The surface this nanobody covered on its target, a bacterial carrier domain-containing protein, was mostly helical. It mixed acidic and basic side chains with hydrophobic ones and took in a few loop residues, including the very start of the chain.

Target sequence: MTKPEVIEVIKKNIVDNLDDIELDEIDASKSMKDYGANSLDIIEVVSCSMRDLDIKIPRSELADIGDIDGLADKFLEHVEE

Starting nanobody: ELQLVESGGGLVQAGGSLTVSCAASGRKIFVYATGWSRQAPGKERELVAVIQVLGKTEYADTVKGRFTISRDNAKNTLYLQMNSLKPEDTAMYYCAASRSINRPITYWGQGTQVTVSG

Numbering runs sequentially along each chain and follows no antibody scheme. Every structure and binding effect here was computed, so each is presumably a fair guess, but none is a measurement.

At the start, the binder's CDR1 loop lay against target residues M1, E5, E8, V9, K12 and D16. CDR2 met M1, D52 and L53, while CDR3 reached K12, D16, E44, R51 and D52. Each mutant was built on the running best and compared with it.

## Mutant 1: arginine at 54

Changing L to R at position 54, in CDR2, was predicted to stabilize the complex, and the mutation was kept. Like the leucine, the arginine rested against the target's M1 and L53, but it also hydrogen-bonded to the backbone of L53 and V79. Its long stem and polar tip allow both kinds of contact, which may explain the gain.

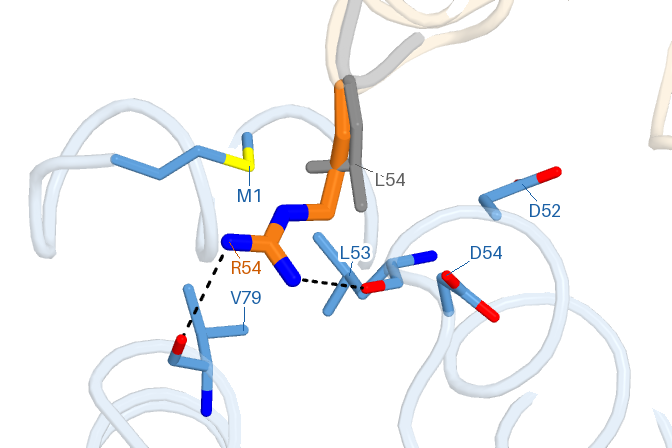
L to R at position 54, with the old side chain in gray, the new one in orange and target residues including M1, L53 and V79 in blue. Throughout, dashed lines are the polar contacts of just the one model drawn; some don't hold up in repeat predictions, and the text doesn't count them.

## Mutant 2: proline at 53

The mutant with V to P at position 53 underperformed in silico and was dropped. Either residue at this CDR2 site lay against target D52, and the binder even added contacts, from F30 to target M1 and from R54 to target V79. The contacts do not explain the loss, though proline may have constrained the loop unfavorably.

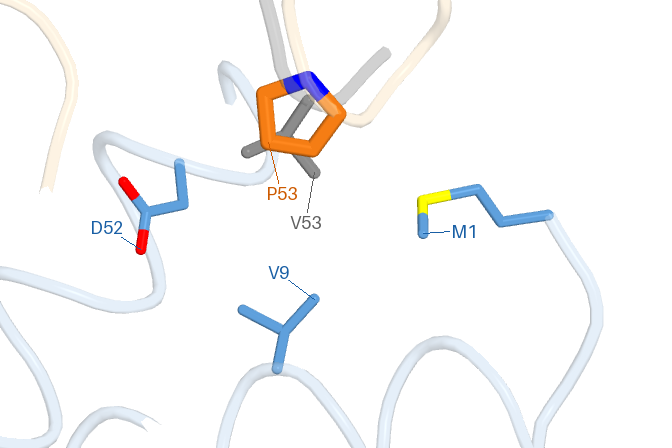
V to P at position 53, near target M1, V9 and D52.

## Mutant 3: alanine at 101

With I to A at position 101, in CDR3, computed binding went up, giving a new running best. Alanine kept the isoleucine's contact with target R51 and added a backbone hydrogen bond to D52. Next door, binder S100 gained contact with target C48 and a hydrogen bond to R51. The change may have let the loop settle more snugly against the helix.

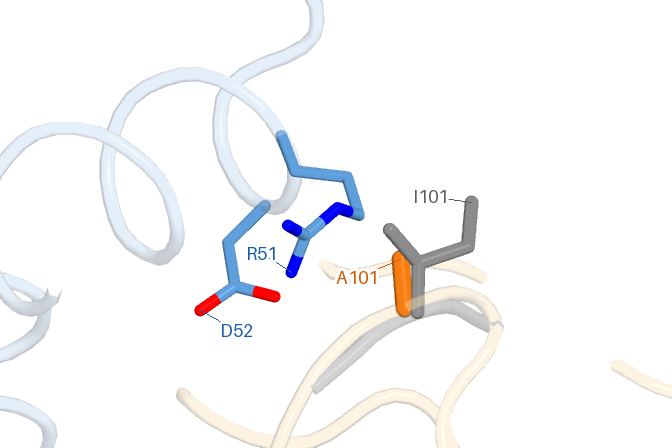
I to A at position 101, beside target R51 and D52.

## Mutant 4: methionine at 32, threonine at 100

Combining Y to M at position 32 with S to T at position 100 was predicted to destabilize the complex, so neither was kept. In CDR1, the tyrosine had leaned on target K12, which methionine only grazed. In CDR3, threonine touched target C48 and R51 but lacked the serine's hydrogen bonds to R51 and D52. Binder K28 also lost its packing against target E8. Either mutation could have been responsible.

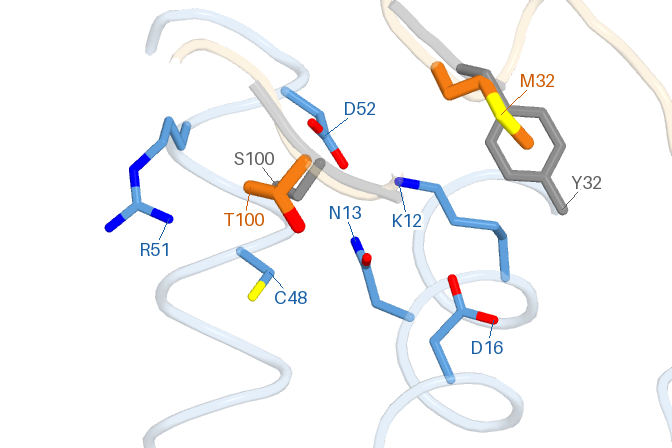
Y to M at position 32 and S to T at position 100, with target residues including K12, C48, R51 and D52.

## Mutant 5: leucine at 54

Going back from R to L at position 54 lowered computed binding, and arginine stayed. Leucine still met target M1 and L53, but gave up the contact with V79 and the hydrogen bonds to the target backbone. A new contact between binder F30 and target M1 apparently did not compensate.

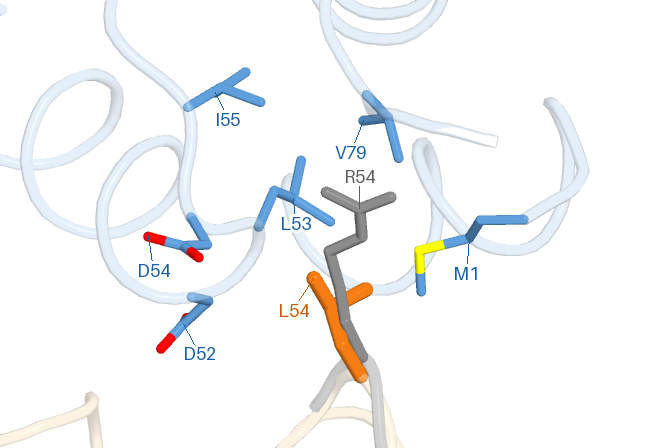
R to L at position 54, with target residues including M1, L53 and V79.

## Mutant 6: glycine at 54

R to G at position 54 underperformed badly in silico and was discarded. The arginine's contacts with target M1, L53 and V79 vanished, leaving a faint touch on D52. Over in CDR3, binder S100 lost its contact with target C48 and its hydrogen bond to R51. Removing the side chain may thus have loosened the fit beyond CDR2.

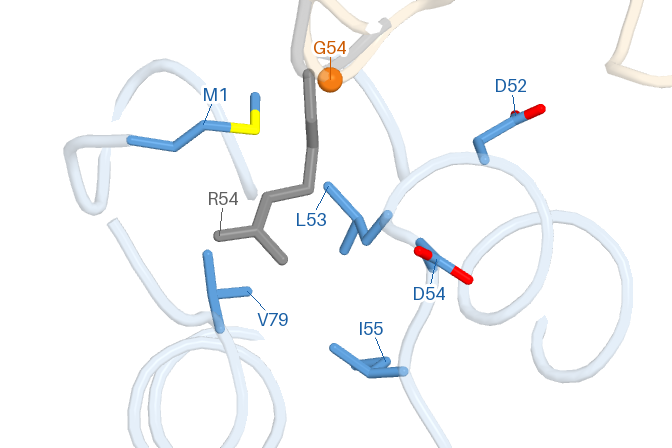
R to G at position 54, with target residues including M1, D52, L53 and V79.

## Mutant 7: aspartate at 54

Computed binding fell steeply with R to D at position 54, leaving the running best unchanged. The mutant could not be placed reliably on the target, so its contacts are unknown. One possible cause is repulsion between the aspartate and the target's nearby D52 and D54.

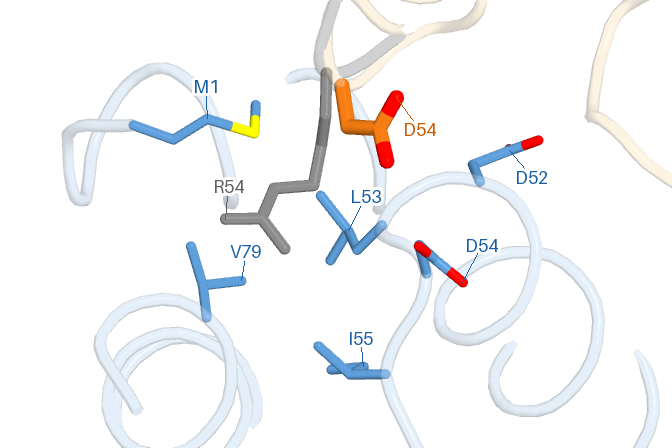
R to D at position 54, laid onto the earlier design's pose, with target residues including D52, L53 and D54.

## Mutant 8: proline at 33

A to P at position 33, in CDR1, outperformed the running best in silico and was carried forward. Alanine had made no consistent contact, and proline merely brushed target D52, while binder S100 lost its hydrogen bond to target R51. These contacts do not account for the gain. Proline restricts the backbone and may have held the loop in a useful shape.

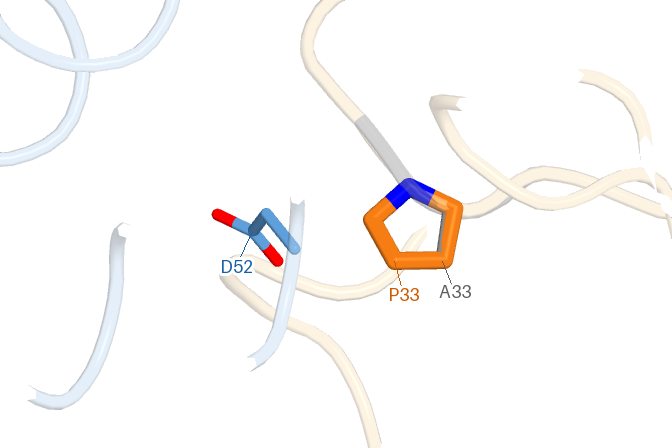
A to P at position 33, near target D52.

## Mutant 9: valine at 100, glycine at 102

Together, S to V at position 100 and N to G at position 102 raised computed binding, and both CDR3 mutations were kept. Serine had touched target C48 and hydrogen-bonded to its backbone and to D52, whereas valine nestled against C48 and R51 without those bonds. Asparagine had skimmed target R51, and glycine made no lasting contact. Nonpolar packing or a freer backbone could have helped, but neither mutation was tested alone.

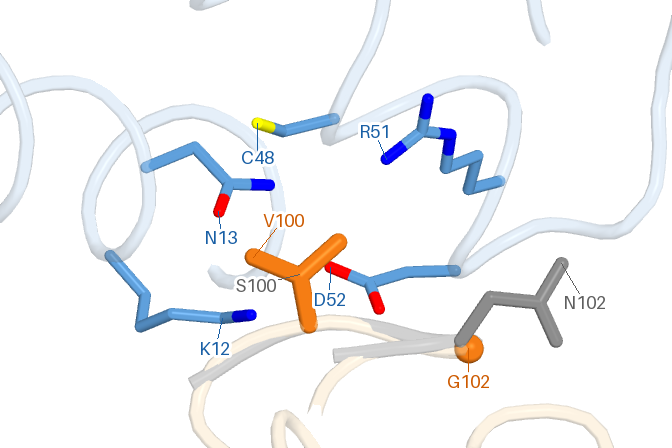
S to V at position 100 and N to G at position 102, with target residues including C48, R51 and D52.

## Mutant 10: isoleucine at 101

A to I at position 101 was predicted to destabilize the complex greatly, so alanine remained. Isoleucine still lay against target R51, but the backbone hydrogen bond went to R51 instead of D52. Branching close to the backbone may have shifted the loop away from the D52 bond.

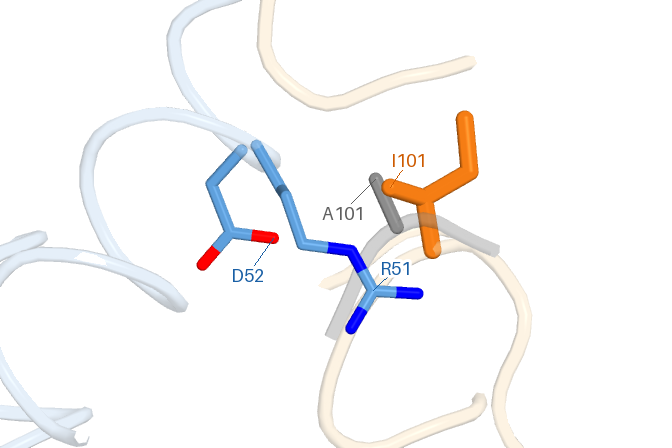
A to I at position 101, beside target R51 and D52.

## Mutant 11: glutamine at 101

A to Q at position 101 left computed binding about level and was not adopted. Glutamine preserved both the contact with target R51 and the backbone hydrogen bond to D52, and added a backbone bond to R51. A larger side chain could therefore fit, suggesting that the D52 bond mattered more than size.

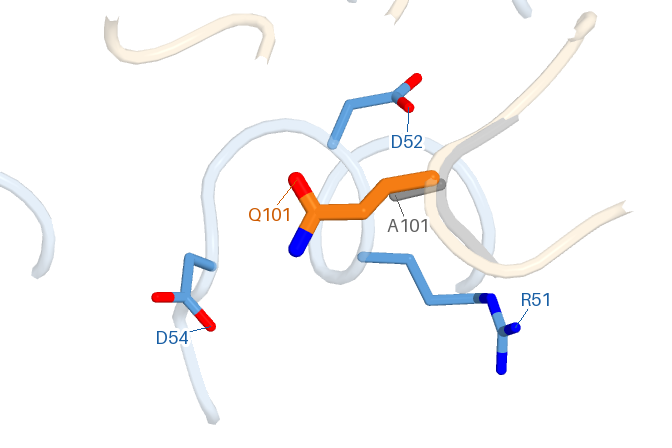
A to Q at position 101, near target R51, D52 and D54.

## Mutant 12: phenylalanine at 53

The mutant carrying V to F at position 53 underperformed by a wide margin in silico and was set aside. The ring reached target M1, E5, V9 and L53, but the valine's contact with D52 was gone, and binder R54 no longer lay against target V79. The added bulk probably displaced CDR2, so broader contact did not mean a better fit.

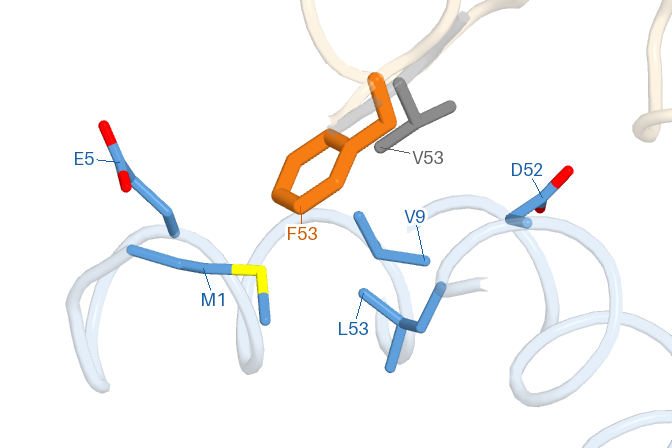
V to F at position 53, among target M1, E5, V9, D52 and L53.

## Mutant 13: glycine at 31

V to G at position 31, in CDR1, sent computed binding sharply down, and valine was retained. The backbone hydrogen bond to target K12 survived, but the packing against E8, V9 and K12 disappeared. The valine side chain seems to have anchored the loop on this helix, where even charged residues offer nonpolar stems.

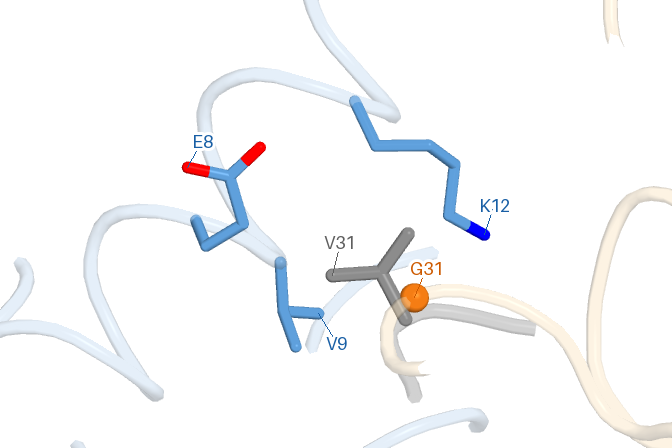
V to G at position 31, beside target E8, V9 and K12.

## Mutant 14: isoleucine at 53

With V to I at position 53, the predicted stability of the complex hardly changed, and the running best stood. Isoleucine kept the contact with target D52 and also reached M1. As a slightly longer relative of valine, it presumably fitted the same space.

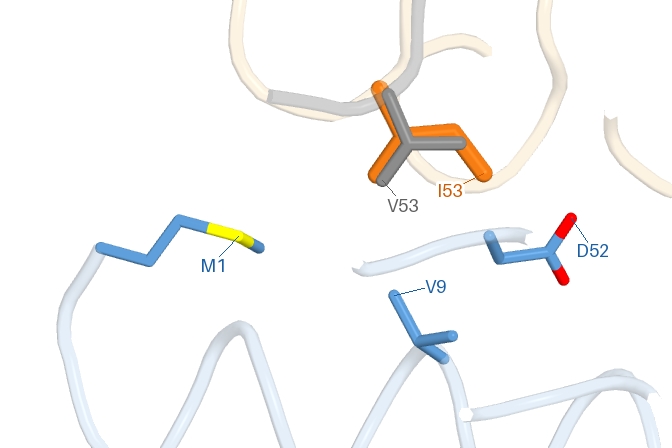
V to I at position 53, near target M1, V9 and D52.

## Mutant 15: proline at 101

A to P at position 101 was predicted to destabilize the complex severely and was rejected. Proline touched target R51 and D52 but lost the backbone hydrogen bond to D52. Elsewhere, binder R99 gained contact with target D16, and binder R27 parted from target L23. Proline has no backbone NH to donate, which again points to the D52 bond.

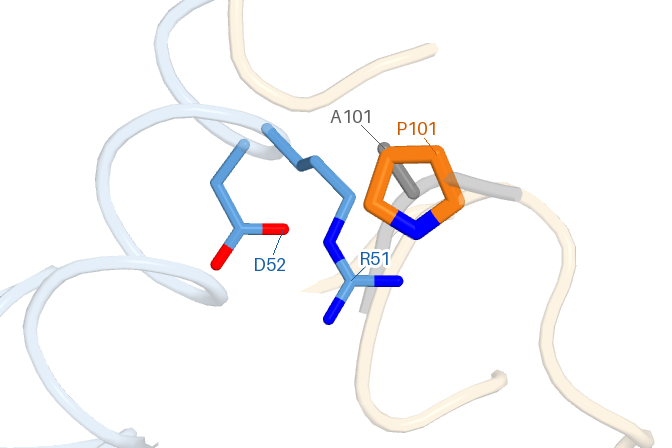
A to P at position 101, beside target R51 and D52.

## Mutant 16: valine at 54

R to V at position 54 roughly matched the running best in silico and did not replace it. Valine touched only target L53, giving up M1, V79 and the hydrogen bond to the L53 backbone. The contacts do not explain why valine held level when leucine had not. The surrounding design had changed, however, and arginine had already lost its hydrogen bond to target V79.

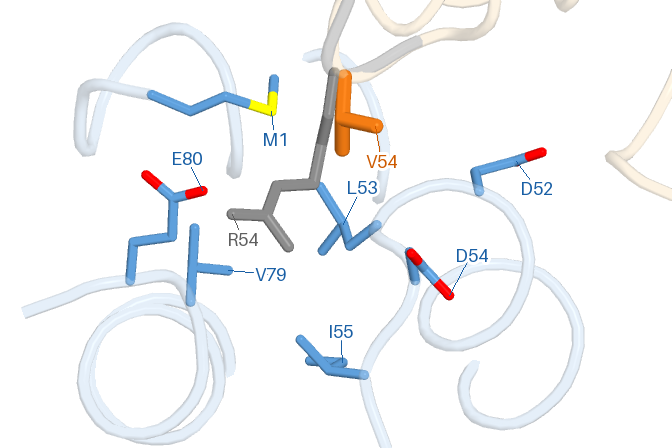
R to V at position 54, with target residues including M1, L53 and V79.

## Mutant 17: glutamate at 100

After V to E at position 100, computed binding dropped heavily, and valine stayed. Glutamate kept the contact with target C48 and formed a salt bridge with R51, but it also sat close to the target's E44. Repulsion there, perhaps with the cost of partly burying a charge, probably outweighed the salt bridge.

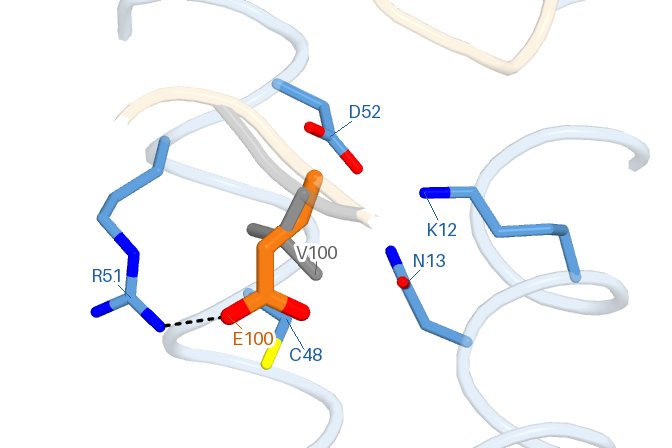
V to E at position 100, with target residues including C48, R51 and D52.

## What the predictions favor

The best design overall was mutant 9, which far outperformed the start in silico. It carried A to P at position 33, L to R at position 54, S to V at position 100, I to A at position 101 and N to G at position 102.

Final nanobody: ELQLVESGGGLVQAGGSLTVSCAASGRKIFVYPTGWSRQAPGKERELVAVIQVRGKTEYADTVKGRFTISRDNAKNTLYLQMNSLKPEDTAMYYCAASRVAGRPITYWGQGTQVTVSG

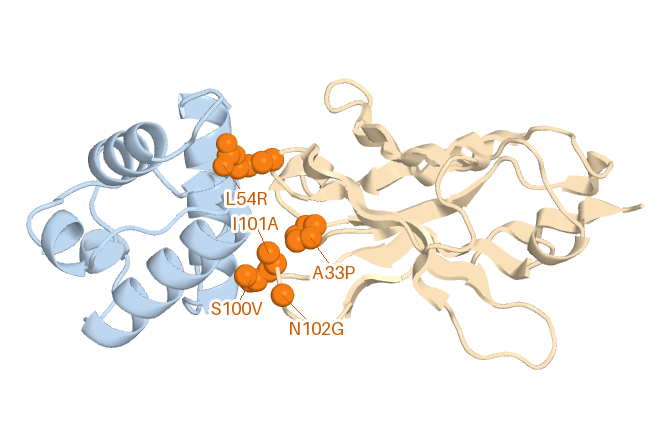
The whole final complex, with the target in pale blue, the binder in pale orange and the side chains that differ from the start as orange spheres.

In CDR1, the predictions favored valine over glycine at position 31, filling the space against target E8, V9 and K12, and proline at 33. Binder F30 and Y32 added packing, while R27 and K28 formed salt bridges with target D16 and E8, though none of these was varied alone.

In CDR2, they favored valine or isoleucine at 53, against target D52. At 54, they favored arginine reaching target M1, L53 and V79, with valine about as good in the final design.

In CDR3, they favored alanine or glutamine at 101, both of which preserved the backbone hydrogen bond to target D52. Valine at 100, against target C48 and R51, was favored as a pair with glycine at 102. Binder R103, never varied, formed a salt bridge with target E44.

The predictions argued against glycine at 31, proline or phenylalanine at 53, glycine, aspartate or leucine at 54, isoleucine or proline at 101, and a negative charge at 100 beside the target's E44.